Client: How does the starting design, a 72-residue minibinder, sit on its target, a thioesterase superfamily protein from Sphingobacteriaceae?

Target sequence: MAPNIANFKYFTPIHIRFSDMDAFGHVNNAVYLTYFEIARGDYWRHIIQWDWDEMGIILGRSEIDYKKPITLDDEIKCYVRTSRVGNSSFDVEYILMRVKDEKEEVCTTGKTVCISYDYKAGKSSPIPKAQRKRMIDYDEPKLIMNS

Starting design: MRREYRVILPDGVEGVDREELVERALDELEALKDPYRPHAEFELGGYRFRAWAYEWRGEPRLNIRLVEELPR

Consultant: It lays its sheet against the target's strands. Binder Trp52 and Tyr54 rest on target Phe11, while binder Ile8, Leu9 and Asp11 meet the target around Glu102 and Lys103. All structures and binding changes here are computed, not measured. Each mutant is compared with the parent sequence, the best design so far.

Client: Binder His39 lies against target Lys9. What does H39Y do?

Consultant: It is predicted to boost binding, and joins the parent sequence. Tyr39 keeps Lys9 and reaches target Tyr138, while binder Pro38 settles against target Ile47 and Tyr138. The larger ring probably seats this loop better.

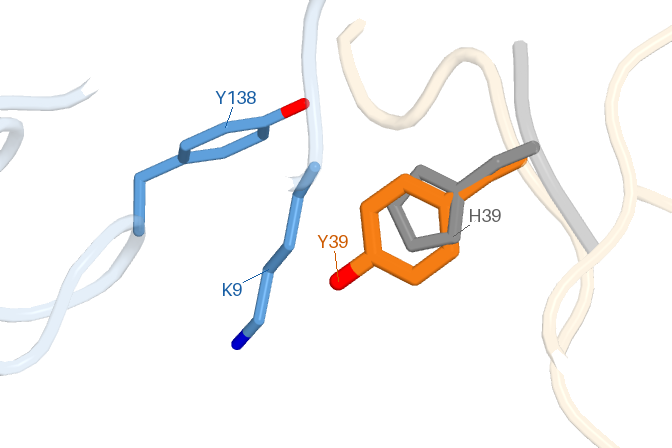
H39Y beside target Lys9 and Tyr138, with the old side chain gray, the new one orange and target residues blue. Here and below, any dashes link polar atoms that lie close in one sampled model; the description keeps to bonds found in a majority of the models.

Client: And Y39P, replacing that ring between target Lys9 and Tyr138?

Consultant: Predicted affinity falls. Proline touches Lys9 but not Tyr138, and binder Pro38 leaves target Ile47. It seems too short to span the site, so Tyr39 stays.

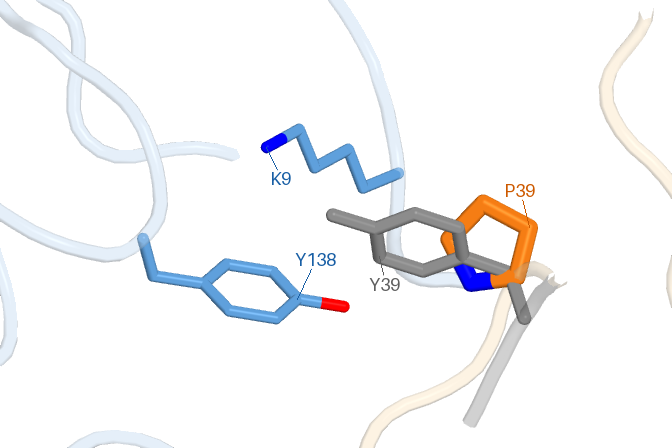
Y39P with target Lys9 and Tyr138.

Client: Binder Trp52 hydrogen-bonds to the backbone of target Lys9 and packs against Lys9, Phe11 and Tyr79. What about W52Y?

Consultant: That mutant is predicted to bind much more weakly. Tyrosine keeps the hydrogen bond but loses Tyr79, and binder residues 38 and 39 come away from target Tyr138. Tryptophan's broader ring may set how the neighboring loop sits.

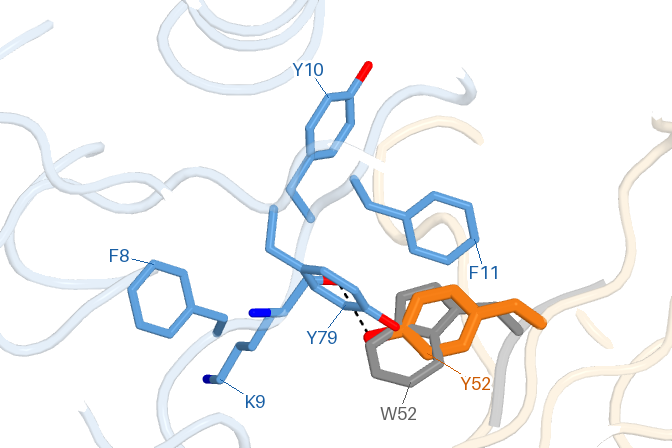
W52Y among target Phe8, Lys9, Tyr10, Phe11 and Tyr79.

Client: Binder Asn63 hydrogen-bonds to target Lys77 and Tyr79. How does N63S fare?

Consultant: Predicted affinity rises, so Ser63 is carried forward. It bonds only to Lys77, and binder Arg65 also loses its hydrogen bond to Tyr79. Lost bonds hardly explain a gain, but a smaller polar group may fit more comfortably.

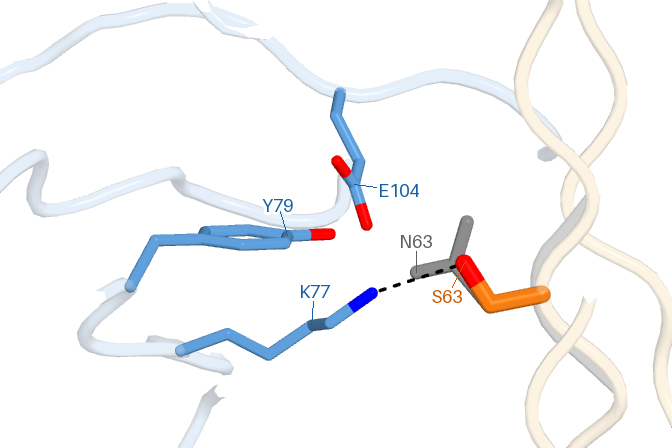
N63S with target Lys77, Tyr79 and Glu104.

Client: What about I8V/D11S? Binder Ile8 nestles against target Val99, Lys103 and Glu104, and binder Asp11 forms a salt bridge with Lys103.

Consultant: The pair is predicted to diminish binding. Val8 keeps the same partners, while Ser11 has no lasting contact. The missing salt bridge is a plausible cause, though valine's smaller size could also matter.

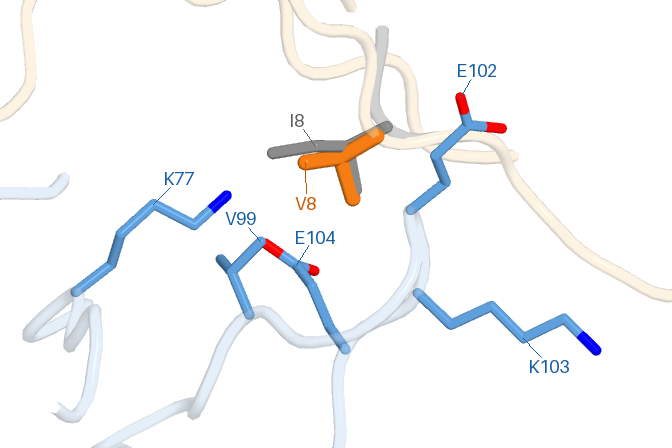
I8V with target Lys77, Val99, Glu102, Lys103 and Glu104.

Client: Binder Gly46 sits in a loop with no stable hold on the target. Does G46N matter?

Consultant: Predicted affinity is about the same. Asparagine finds no partner either, and Gly46 stays.

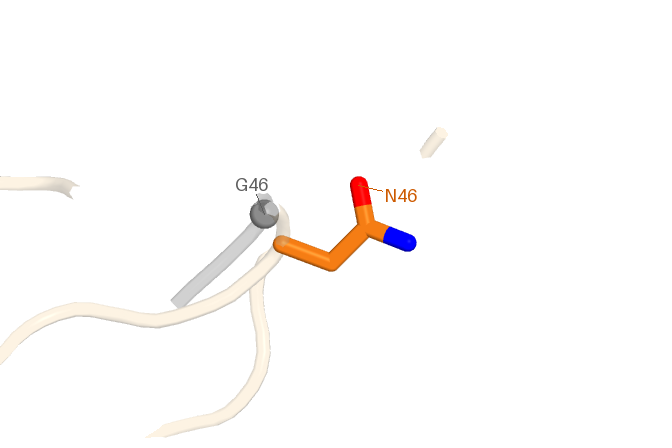
G46N, with no target residue near enough to draw.

Client: Binder Tyr54 packs against target Phe11, Pro13 and Lys77 and hydrogen-bonds to Glu75. What happens with Y54L?

Consultant: Predicted affinity drops sharply. The mutant cannot be placed reliably on the target, so its contacts are unknown. Leucine has neither the flat ring nor the hydroxyl, and this site probably uses both.

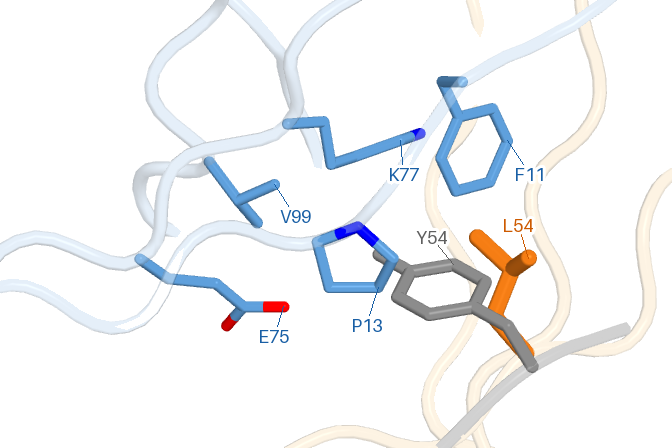
Y54L laid onto the earlier design's pose, with target Phe11, Pro13, Glu75, Lys77 and Val99.

Client: Binder Arg61 forms a salt bridge with target Glu75, and binder Ser63 bonds to target Lys77. What of R61Y/S63A?

Consultant: Together they are predicted to diminish binding greatly. Tyr61 lies against Glu75 and hydrogen-bonds to it, while Ala63 only grazes Lys77. Either the bulky ring or the loss of serine's hydroxyl could be responsible.

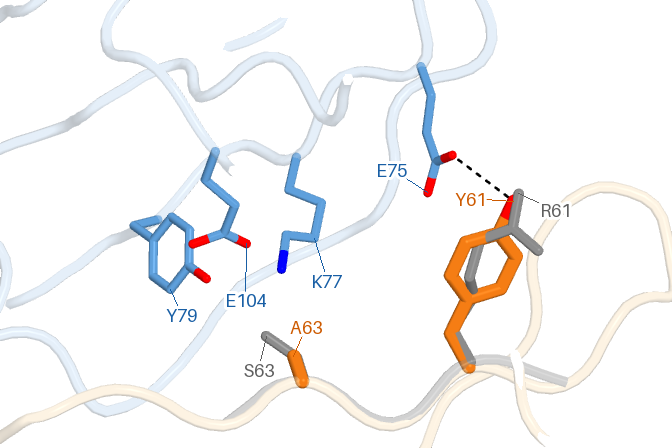
R61Y/S63A with target Glu75, Lys77, Tyr79 and Glu104.

Client: And R61K alone, at that bridge to target Glu75?

Consultant: Predicted affinity holds steady. Lysine keeps the positive charge and the salt bridge, and the parent sequence keeps Arg61.

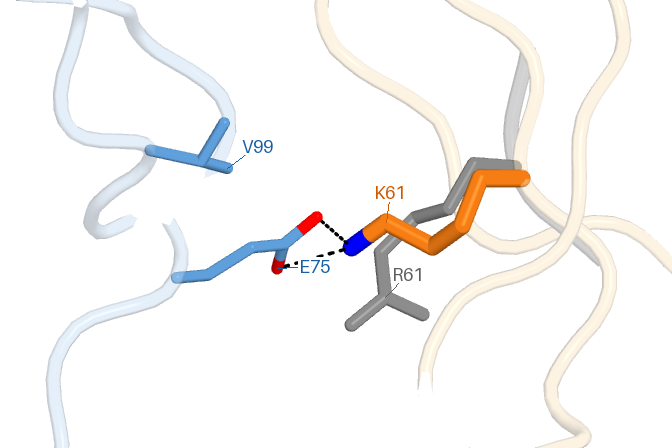
R61K with target Glu75 and Val99.

Client: Binder Glu55 just brushes target Pro13. What does E55H do?

Consultant: The mutant is predicted to bind more weakly. Histidine makes the same faint contact, so the contacts leave this unexplained.

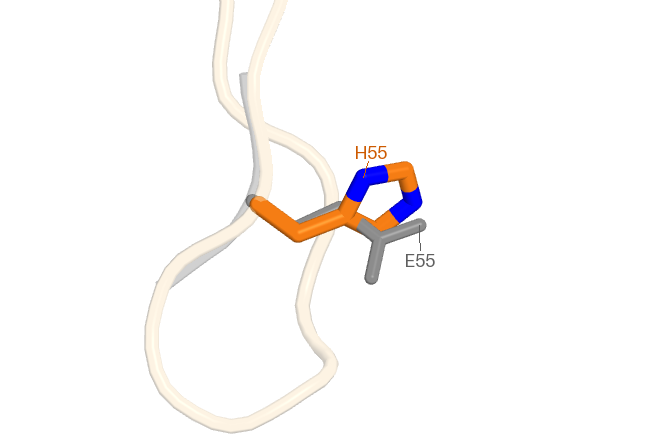
E55H, with no target residue in drawing range.

Client: How about Y54Q, replacing the tyrosine that meets target Phe11, Pro13, Lys77 and Glu75?

Consultant: Predicted affinity is far lower. Glutamine retains only Phe11. With leucine also faring badly, neither a greasy nor a polar chain seems to substitute for the aromatic ring.

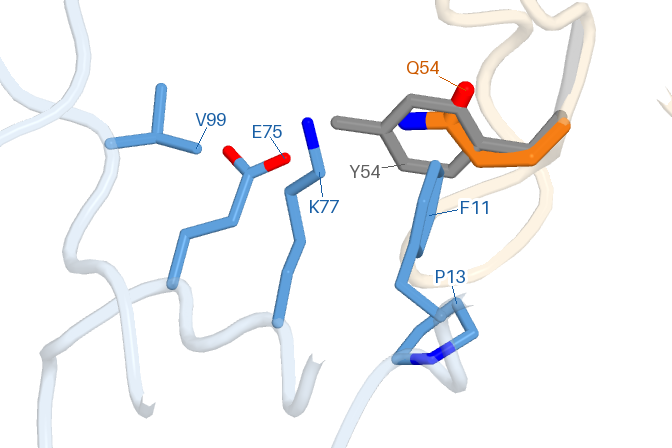
Y54Q with target Phe11, Pro13, Glu75, Lys77 and Val99.

Client: Binder Tyr36 rests on target Gln49, and binder Arg61 pairs with target Glu75. What comes of Y36F/R61Q?

Consultant: Predicted binding hardly changes, and neither is kept. Phe36 still rests on Gln49. Gln61 scarcely reaches Glu75 and binder Tyr54 loses its bond there, but binder Arg6 takes up a salt bridge with Glu75, perhaps compensating.

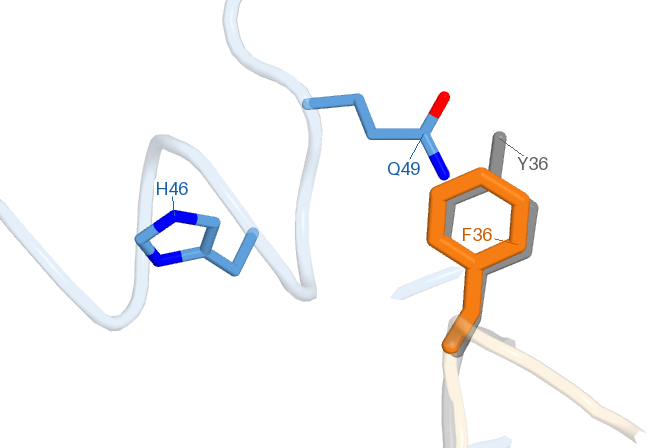
Y36F with target His46 and Gln49.

Client: And Y36F by itself, against target Gln49?

Consultant: Again predicted affinity is essentially unchanged. The ring still meets Gln49, so the hydroxyl appears dispensable. Tyr36 remains.

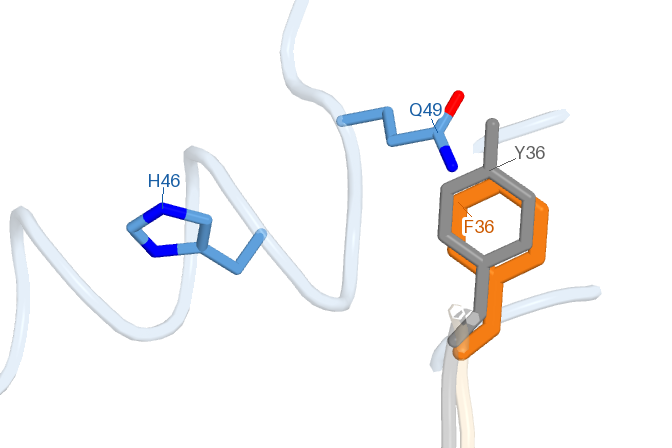
Y36F alone, with target His46 and Gln49.

Client: Binder Arg57 makes glancing contact with target Leu72. What about R57N?

Consultant: It is predicted to bind about as tightly, and is not adopted. Asparagine skims target His15 instead, suggesting that this loop position contributes little.

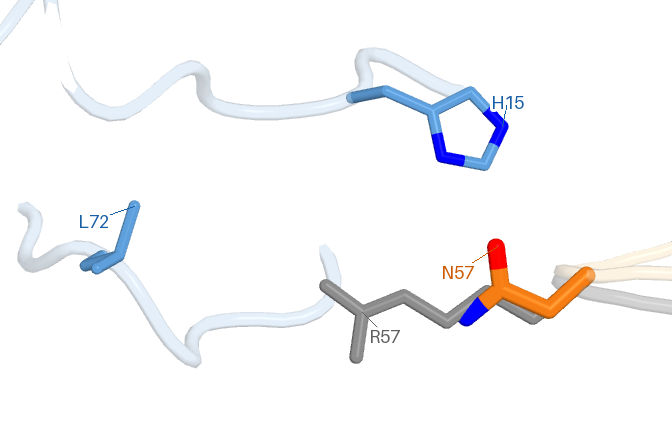
R57N with target His15 and Leu72.

Client: Binder Leu9 makes a backbone-to-backbone hydrogen bond with target Glu102. What if L9M/R61N changes both it and the arginine at target Glu75?

Consultant: Predicted affinity stays level, so the parent sequence stands. Met9 keeps the backbone bond. Asn61 loses contact, binder Tyr54 loses its bond to Glu75, and binder Arg6 again steps in. The bridge from position 61 looks replaceable.

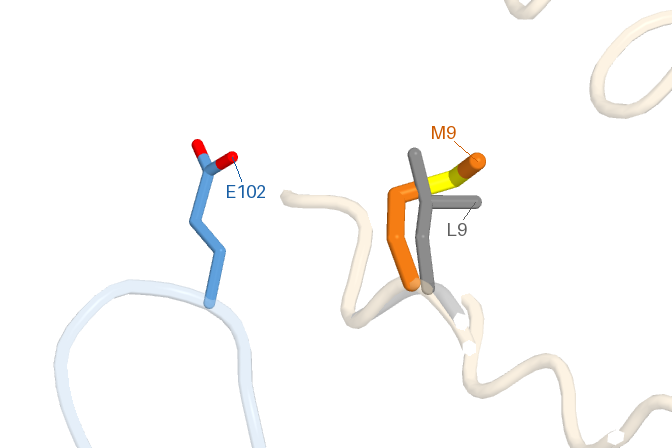
L9M with target Glu102.

Client: Binder Pro71 has no persistent target contact. Does P71A change anything?

Consultant: Predicted affinity barely moves. Alanine also stays out of the interface, and Pro71 is retained.

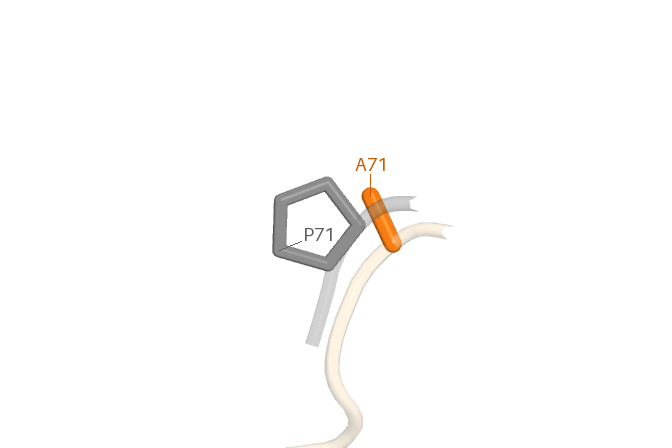
P71A, with no target residue close enough to show.

Client: Binder Glu41, on the second strand, also lacks a regular partner on the target. And E41K?

Consultant: This one is predicted to diminish binding. Lys41 finds no partner, but binder Arg50 loses its bond to the backbone of target Phe8, and binder Trp52 leaves target Tyr79. Reversing the charge near target Lys9 may unsettle the region.

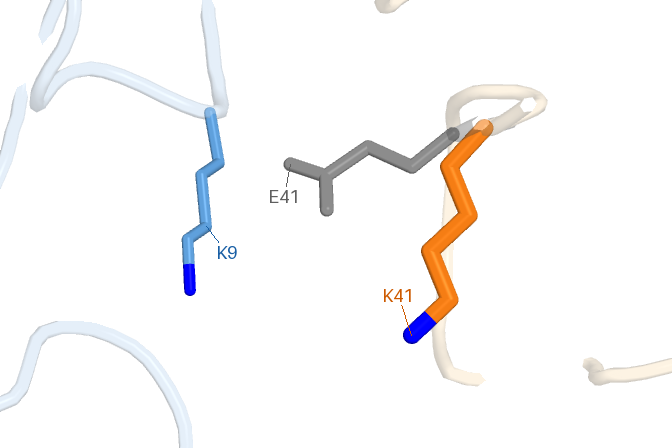
E41K with target Lys9.

Client: Binder Arg65 packs against target Ile5 and Tyr79 and forms a salt bridge with Glu104. How does R65F do?

Consultant: Predicted affinity falls steeply. Phenylalanine touches all three without the salt bridge, and binder Trp52 loses its bond to the backbone of target Lys9. The rigid ring may push the sheet out of position.

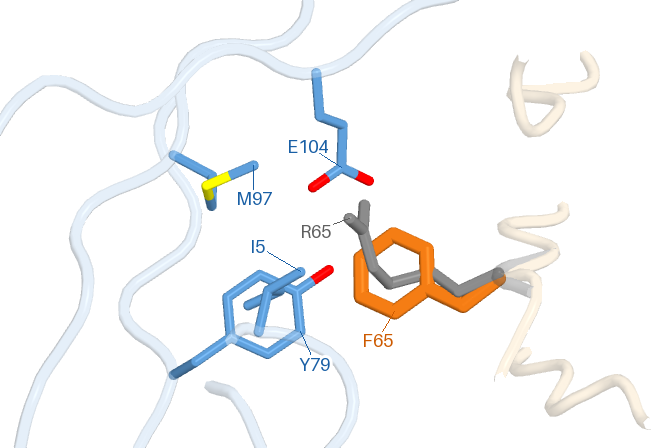
R65F with target Ile5, Tyr79, Met97 and Glu104.

Client: What about L9F/R65V? Binder Leu9 holds target Glu102 through its backbone, and binder Arg65 meets target Ile5, Tyr79 and Glu104.

Consultant: This mutant is predicted to bind more tightly and becomes the parent sequence. Phe9 keeps the backbone bond and adds packing against Glu102. Val65 only brushes target Ile5, Ala6 and Tyr79, and binder Trp52 loses Tyr79. Added packing, reduced crowding or both could be at work, since neither mutation appears alone. Giving up the Glu104 bridge here suggests that the trouble with Phe65 is its shape.

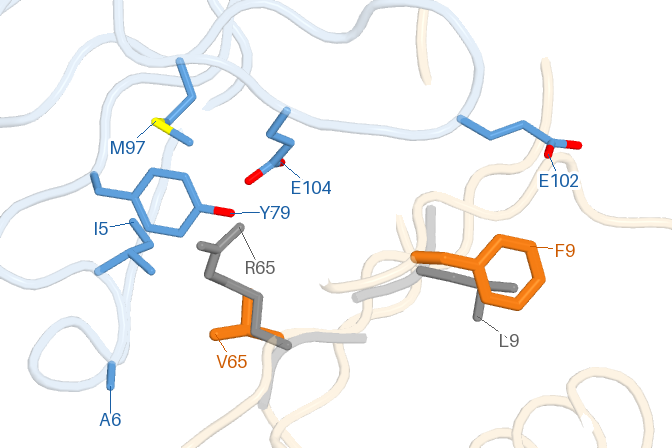
L9F/R65V with target Ile5, Ala6, Tyr79, Met97, Glu102 and Glu104.

Client: Which design is best overall?

Consultant: The one carrying L9F/H39Y/N63S/R65V. It is predicted to bind much more tightly than the starting design, with a confidently modelled interface.

Final design: MRREYRVIFPDGVEGVDREELVERALDELEALKDPYRPYAEFELGGYRFRAWAYEWRGEPRLSIVLVEELPR

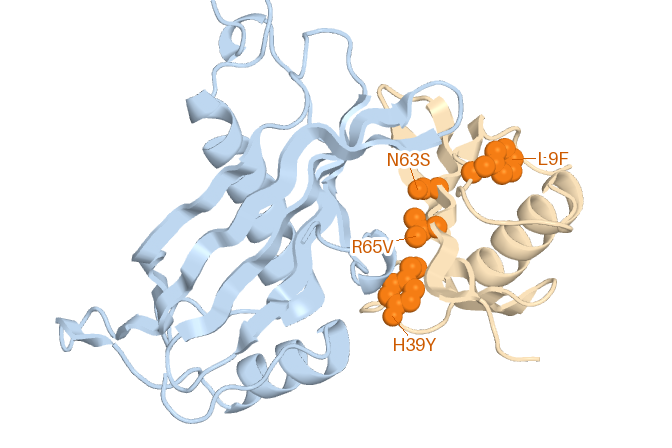
The final complex, with the target pale blue, the binder pale orange and side chains that differ from the start as orange spheres.

Client: So what does this target want from a binder?

Consultant: The predictions favor an aromatic core: binder Trp52 against target Lys9 and Phe11, Tyr54 across target Phe11, Pro13 and Lys77, and Tyr39 reaching target Tyr138. Binder Arg50 accompanies these with bonds to the target's backbone. They also favor a small polar residue at 63, facing target Lys77, and, as a pair, phenylalanine at 9 with valine at 65. Binder Ile8 and Asp11 are best kept together beside target Lys103.

Binder positions 36, 46, 57 and 71 tolerate the mutations tried, and 61 need not be charged. The predictions argue against shrinking the rings at 39, 52 or 54, placing phenylalanine at 65, combining Tyr61 with Ala63, and introducing Lys41 or His55, even though those two make little or no contact with the target.